# Nanobody edits at the surface of RusA

The target is a RusA family crossover junction endodeoxyribonuclease from Clostridia.

Target sequence: MAKFKPSEPYKSGVRLITKWCFPRGKHQDGEYRTTKPDTDNLQKMLKDCMTALGFWSDDAFVASEICEKFWAEVSGIYIKVEML

Starting nanobody, numbered sequentially along the chain: QVQLQESGGGLVQAGGSLRLSCAASGGSSIFLTEAWFRQAPGKAREFAAGIATLTGKTDYEDSVKGRFTISRDNAKNTMYLQMNSLKPEDTAVYYCAAADEYFTGSPRPEGFYDYWGKGTQVTVSS

Computed backbone of the complex, before any changes:
Amino acid sequence: MAKFKPSEPYKSGVRLITKWCFPRGKHQDGEYRTTKPDTDNLQKMLKDCMTALGFWSDDAFVASEICEKFWAEVSGIYIKVEML
Amino acid sequence: QVQLQESGGGLVQAGGSLRLSCAASGGSSIFLTEAWFRQAPGKAREFAAGIATLTGKTDYEDSVKGRFTISRDNAKNTMYLQMNSLKPEDTAVYYCAAADEYFTGSPRPEGFYDYWGKGTQVTVSS
Repeated sequence: MAKFKPSEPYKSGVRLITKWCFPRGKHQDGEYRTTKPDTDNLQKMLKDCMTALGFWSDDAFVASEICEKFWAEVSGIYIKVEML
Repeated sequence: QVQLQESGGGLVQAGGSLRLSCAASGGSSIFLTEAWFRQAPGKAREFAAGIATLTGKTDYEDSVKGRFTISRDNAKNTMYLQMNSLKPEDTAVYYCAAADEYFTGSPRPEGFYDYWGKGTQVTVSS
């Protein structure tokens, strides 16, 4: 059985915070989007992309996720990565 | 704590080239947005070039477009600024800047960026 002694804190993981902002059309700016696409599909797609680009070796390091989707005047994806 | 450090500055004749590097040290960091700013003598610090690490999208201030190229090596966690066809007006202290946030490209206001290097001097002689 291998003895493990981790080097802290660089192995604590990350919190991934996203806001998916879709063009609002007739909806109010900042209104939550409650129609497809599903948040878990959006997050899987993003995490796969970030893993492929080398942001982390395995998306298992994403220990915390906060994902929201909105109708918005300015569309795009807001992303923040916090080291835990 | 994370620290940014620039390298590659120096003295070069007009028309010449320099390559600046920006590396992170002193801890773990994941930067989603990075930029180069520059401050000429007696002037405010201004945006020169930016890159969004997720998409690879770049943005350039008009006076450097076509002459400067920003790039990133994700494996080395290092950002570069290739500066070609240098002019005396490019003389400035060059700062790298980074943020752990992304939204629609690389924002130009310096208040967006939380991490800063100490700067490297670039002097272009005529």

Nothing here was measured in a laboratory: all structures and effects on binding are computational predictions.

## CDR3 and its neighbours

Q: What does I30M + Y102H do to the starting design?

A: The pair is predicted to impair binding. Binder Ile30, in CDR1, lies against target Phe55, Trp56, Val81 and Met83, while Tyr102, in CDR3, meets target Ile79 through both packing and a backbone hydrogen bond. Flexible methionine and smaller, more polar histidine may suit these greasy surfaces less well, but the variant cannot be placed reliably.

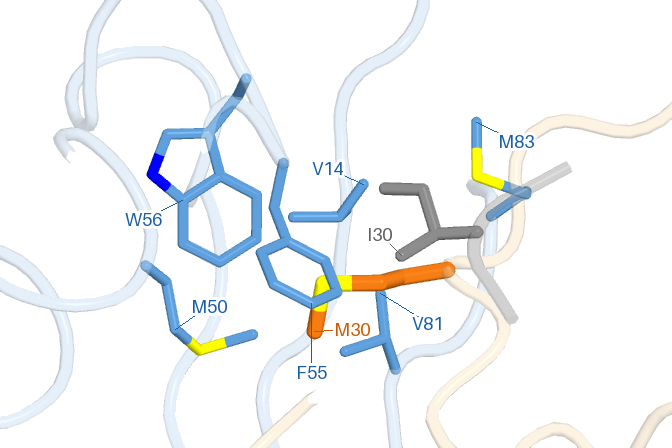
I30M, overlaid on the earlier pose, near target Phe55, Trp56, Val81 and Met83, with the old side chain gray, the new one orange and target residues blue. Here and below, any dashes link polar atoms that lie close in one sampled model; the text counts only contacts that most of the models share.

Q: How does T53Y + Y102I fare?

A: Affinity is expected to fall. The edits put a bulky ring where CDR2's Thr53 touches target Phe55 and remove the ring beside target Ile79. The resulting pose is uncertain, and either edit could be responsible.

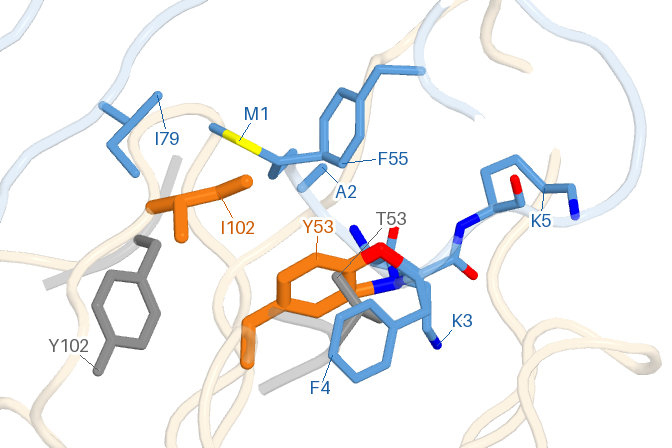
T53Y + Y102I with target Phe4, Phe55 and Ile79.

Q: What follows from E101R?

A: It is predicted to impair binding severely. Glu101 in CDR3 hydrogen-bonds to target Tyr78 and rests against Tyr78 and Lys80. Arginine yields no dependable pose, plausibly because it removes a hydrogen-bond acceptor and brings positive charge next to the lysine.

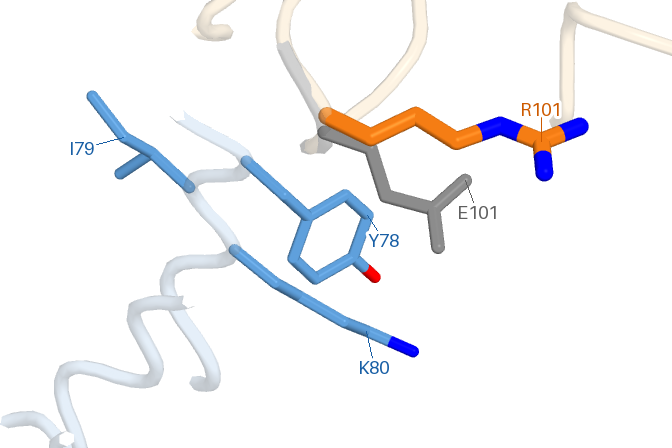
E101R, overlaid on the earlier pose, beside target Tyr78 and Lys80.

Q: What does Y102I do by itself?

A: A large reduction in affinity is expected, so the starting design remains the running best. Isoleucine could still make the backbone bond to target Ile79, yet the complex no longer settles into a clear arrangement. Being hydrophobic is apparently not enough here; tyrosine's broad ring probably matters.

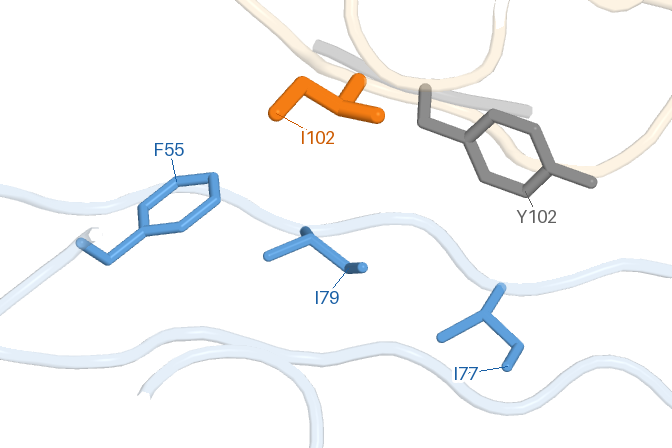
Y102I near target Phe55, Ile77 and Ile79.

Q: And E101I + Y102V?

A: Together they are predicted to impair binding heavily, and the pose is unresolved. Isoleucine cannot reproduce Glu101's hydrogen bond to target Tyr78, and valine offers target Ile79 less surface than tyrosine. Both residues generally favor strands, but that does not appear to compensate.

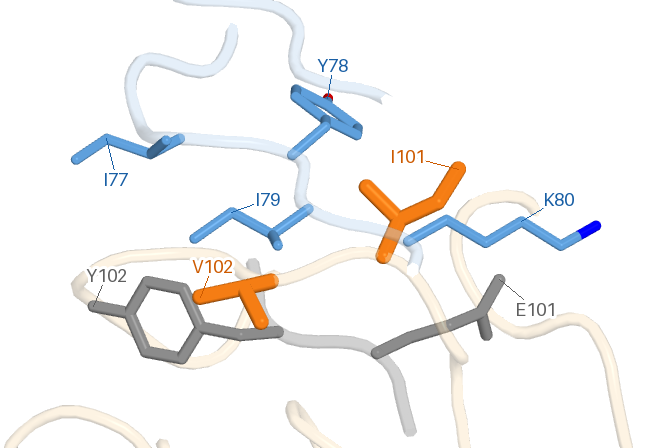
E101I + Y102V along target Ile77 to Lys80.

Q: What comes of F103W?

A: This edit is predicted to improve binding and becomes the running best. Phe103 in CDR3 covers target Val74, Gly76, Ile77 and Tyr78. Tryptophan keeps these partners and also reaches target Ser75 and Cys21. Because glycine has no side chain, the surface at Gly76 probably has room for the wider ring.

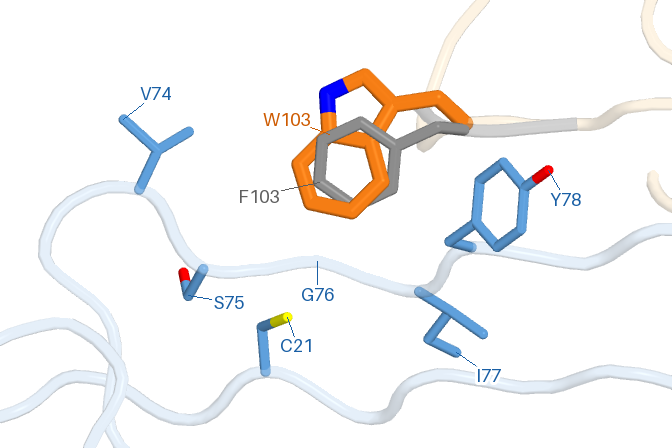
F103W with target Cys21 and Val74 to Tyr78.

## CDR1 and the surrounding loops

Q: Does S28G make a difference?

A: Predicted binding is essentially unchanged, and the edit is not kept. Ser28 in CDR1 leans on target Met83, which glycine only grazes. That small contact seems to contribute little.

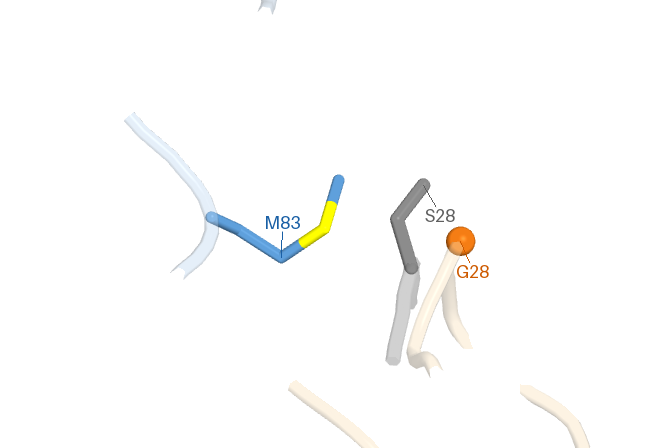
S28G beside target Met83.

Q: What happens with F31R + L32F?

A: They are expected to reduce affinity sharply. In CDR1, Phe31 only brushes target Phe55, whereas Leu32 nestles among target Phe55, Ile79 and Val81. A rigid ring could crowd that spot, and arginine adds charge nearby, but with no trustworthy pose neither explanation can be singled out.

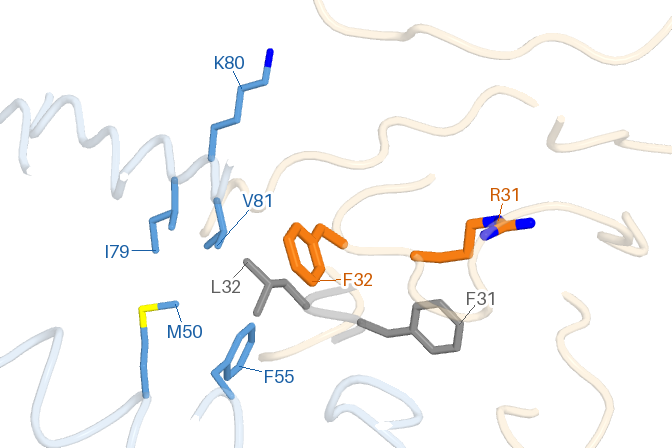
F31R + L32F near target Phe55, Ile79 and Val81.

Q: Where does I30T + W103L lead?

A: To a large predicted impairment of binding. Threonine puts a hydroxyl where Ile30 meets the nonpolar target residues Phe55, Val81 and Met83. Leucine lacks the flat face that Trp103 spreads over target Val74 to Tyr78. The variant's placement is unclear, and both losses of nonpolar surface may contribute.

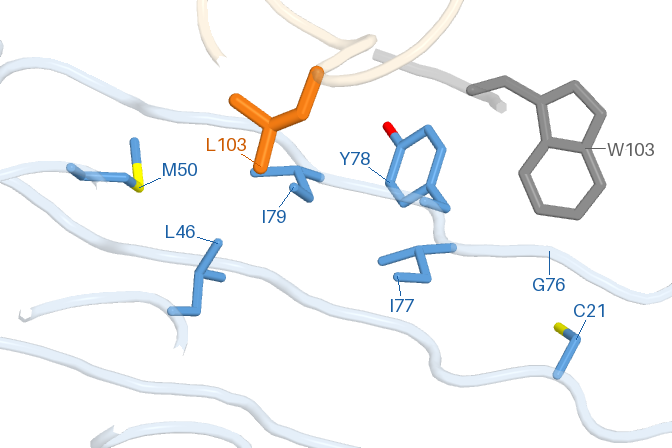
W103L, overlaid on the earlier pose, near target Cys21, Gly76, Ile77 and Tyr78.

Q: What is the effect of T104S?

A: Affinity is expected to rise, and Ser104 joins Trp103 in the running best. Like threonine, this CDR3 serine hydrogen-bonds to the backbone of target Ile77 through both its own backbone and its side chain. Trp103 meanwhile loses touch with target Cys21. The contacts do not explain the gain, though they show that these bonds need no methyl group.

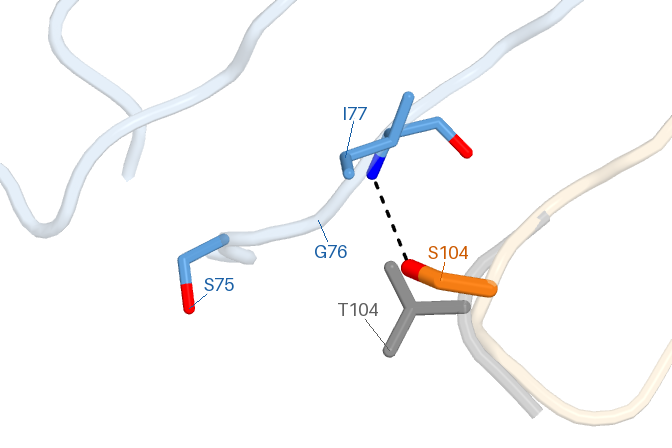
T104S next to target Ser75, Gly76 and Ile77.

Q: How does L32Y compare with the running best?

A: It is predicted to impair binding greatly, and no convincing pose emerges. Leucine's site among target Phe55, Ile79 and Val81 now has to accept a longer, stiffer side chain with a polar tip. Phenylalanine was also part of a losing variant here, which suggests limited room for a ring.

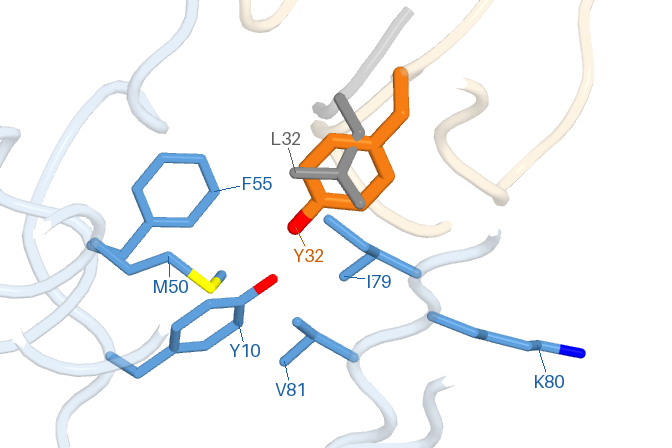
L32Y among target Phe55, Ile79 and Val81.

Q: What about F31I + L54D?

A: Expect much lower affinity, according to the prediction. Phe31 has only glancing contact with target Phe55. Leu54 in CDR2 skims target Leu46, Cys49, Leu53 and Ile79, a nonpolar patch where aspartate's charge would be costly to shield from water. This is a plausible cause, but the pose is undetermined and F31I may share in the loss.

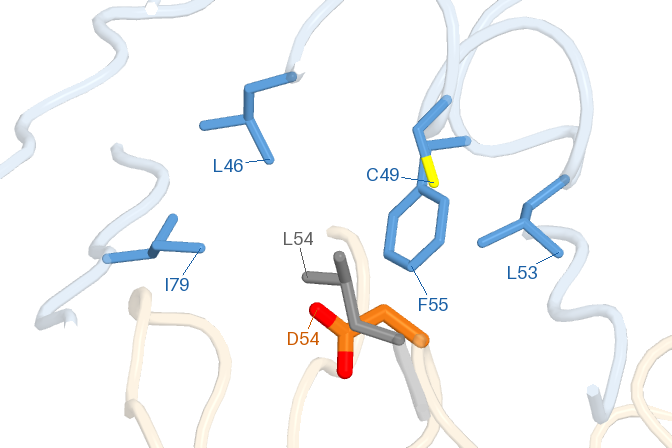
L54D, overlaid on the earlier pose, near target Leu46, Cys49, Leu53 and Ile79.

## The strand pairing and CDR2

Q: What results from E34L + D100N?

A: The pair is predicted to improve binding, and both edits enter the running best. Position 34 in CDR1 has no consistent target contact before or after. In CDR3, Asn100 keeps the backbone bond to target Val81 but gives up Asp100's contact with Lys80, and binder Ile30 parts from target Trp56. Two negative charges disappear, which might ease the burial of these loops, but the contacts offer no explanation and neither edit can claim the gain alone.

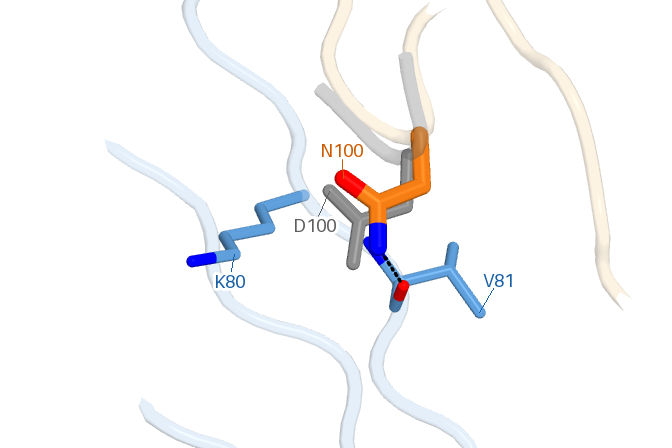
D100N beside target Lys80 and Val81.

Q: How does L54Y + Y102H turn out?

A: It is expected to reduce affinity substantially. Tyr54 presses more fully than leucine against target Leu46, Met50, Leu53, Phe55 and Ile79, and His102 retains the contacts with target Ile79. However, the binder shifts: Ser104 loses its bonds to target Ile77, and Leu32 leaves target Val81. A new bond from Ser28 to the backbone of target Glu8 and Trp103's return to target Cys21 apparently cannot make up for this. Closer packing in one place may cost strand pairing in another.

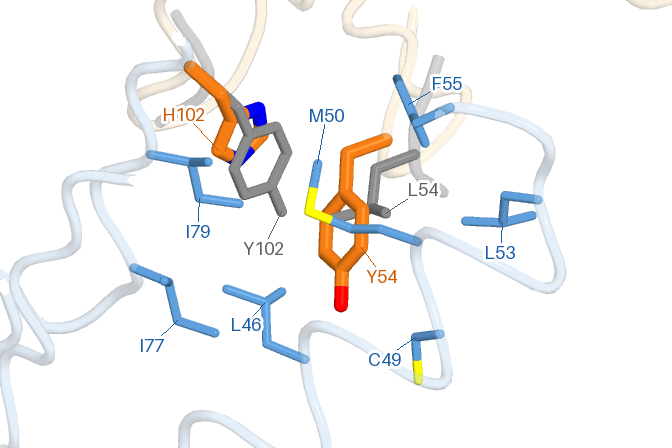
L54Y + Y102H with target Leu46, Met50, Leu53, Phe55 and Ile79.

Q: What does E101N + S104R bring?

A: Binding is predicted to be strongly impaired, with the nanobody's position left in doubt. Asparagine is shorter than Glu101 and uncharged, so it may miss target Tyr78 and cannot complement Lys80. Arginine replaces the small hydroxyl that bonds to target Ile77 with a long, charged chain. Either could unsettle CDR3.

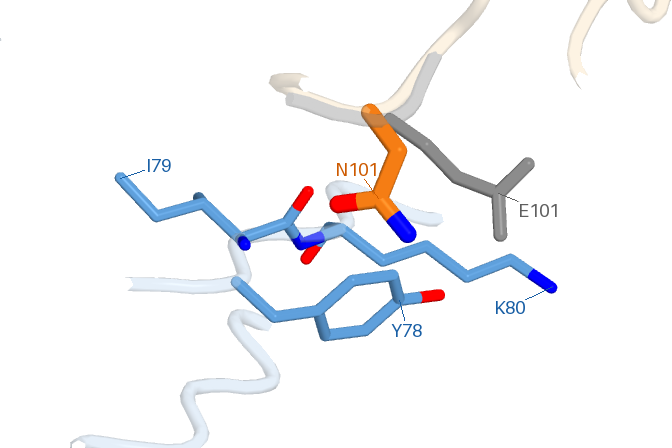
E101N, overlaid on the earlier pose, beside target Tyr78 and Lys80.

Q: What is the outcome of N100D + Y102G?

A: These edits are expected to reduce affinity drastically. The backbone bonds to target Val81 and Ile79 survive, but glycine has no side chain to lay on Ile79, and the pose moves. Binder Leu32 trades target Val81 for Lys80, Trp103 trades target Ser75 for Cys21, Thr53 leaves target Phe55, and framework Asn77 meets target Phe4. Earlier running bests carried Asp100, so the missing ring is the likelier cause.

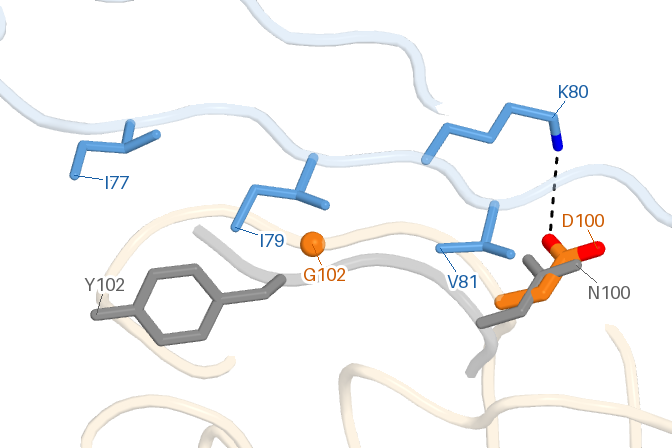
N100D + Y102G along target Ile77, Ile79, Lys80 and Val81.

Q: What do T53L + G111D do together?

A: They are predicted to enhance affinity and are carried into the running best. Binder Leu53 contacts target Phe55 as threonine did, and its larger, fully nonpolar side chain may suit that ring better. Position 111 in CDR3 makes no lasting target contact as glycine or aspartate. An indirect effect on the loop remains possible, so the credit stays with the pair.

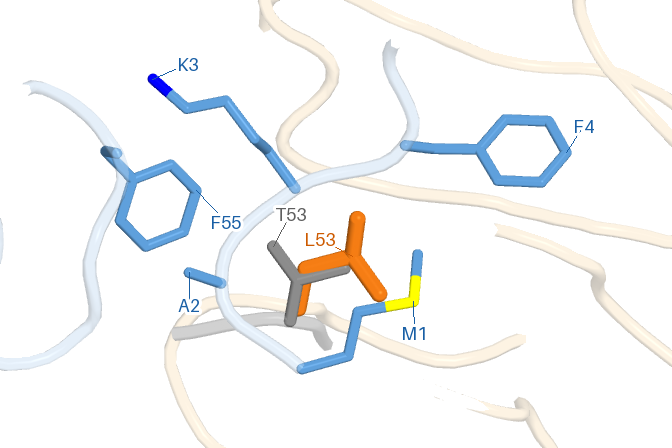
T53L near target Phe4 and Phe55.

Q: What happens with L54E?

A: Glutamate is predicted to impair binding severely. Leu54 lightly touches target Leu46, Cys49, Met50, Leu53, Phe55 and Ile79; Glu54 keeps only a faint contact with target Leu53. The binder shifts, and Asn100 gains a side-chain bond to the backbone of target Val81. As suspected with aspartate, this nonpolar patch seems to reject an acid, even where the original contacts were light.

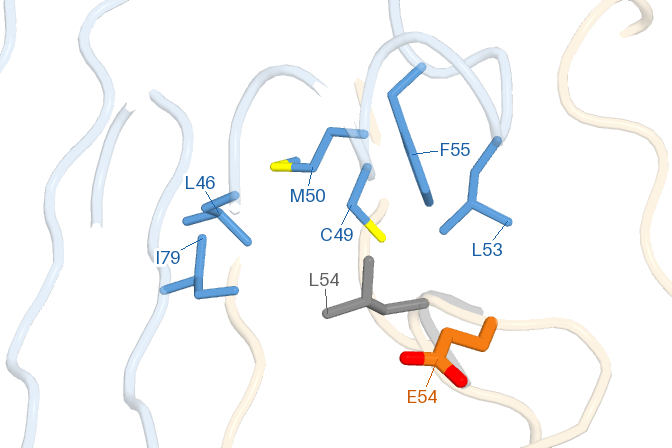
L54E by target Leu46, Cys49, Met50, Leu53, Phe55 and Ile79.

Q: And what of F31L?

A: Expected affinity stays about level, so the running best keeps Phe31. By now this residue lies against target Phe4, and leucine does likewise. Asn100 adds a bond to the backbone of target Val81 and Tyr102 reaches target Ile77, without evident benefit. An aromatic ring seems optional at position 31.

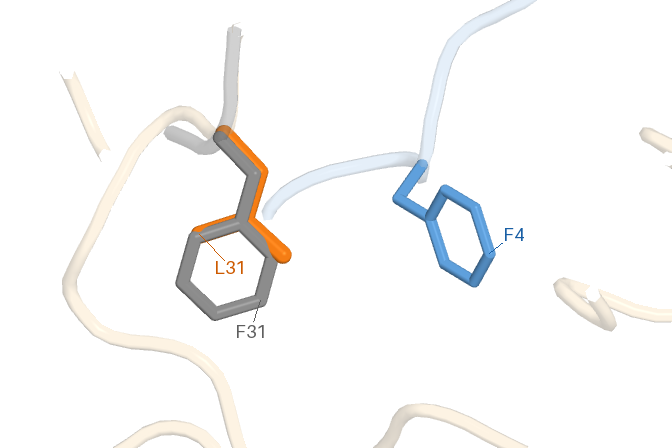
F31L beside target Phe4.

## The whole interface

The best design overall carries E34L + T53L + D100N + F103W + T104S + G111D. It is predicted to bind far better than the start, and its interface is modelled with confidence.

Final sequence: QVQLQESGGGLVQAGGSLRLSCAASGGSSIFLTLAWFRQAPGKAREFAAGIALLTGKTDYEDSVKGRFTISRDNAKNTMYLQMNSLKPEDTAVYYCAAANEYWSGSPRPEDFYDYWGKGTQVTVSS

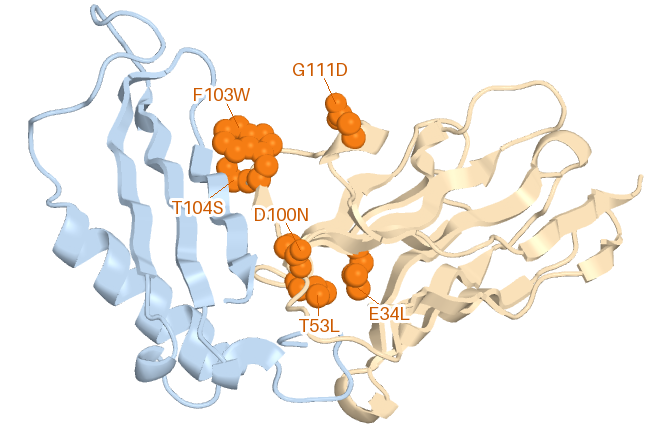
The final complex, with the target pale blue, the binder pale orange and side chains that differ from the start as orange spheres.

The predictions favor a CDR3 that runs alongside the target's strand, with binder Asn100, Tyr102 and Ser104 making backbone bonds to target Val81, Ile79 and Ile77. Side chains matter too: glutamate at 101 for target Tyr78 and Lys80, tyrosine at 102 over target Ile79, a broad tryptophan at 103 across target Val74 to Tyr78, and a small hydroxyl at 104.

Next to that strand, they favor medium-sized aliphatic residues. Binder Ile30, Leu32 and Leu53 gather around target Phe55, and Leu54 faces the nonpolar helix surface. At the margins of the final model, binder Phe31 and Leu34 meet target Phe4, Ser28 touches target Pro9, and framework Asn77 bonds to the backbone of target Lys5. Positions 28 and 31 tolerate modest changes.

The predictions argue against positive charge at 101, a ring at 32, an acid at 54 and replacing Tyr102 with a smaller residue. Extra contacts are no guarantee of better predicted binding, especially if the strand pairing is lost.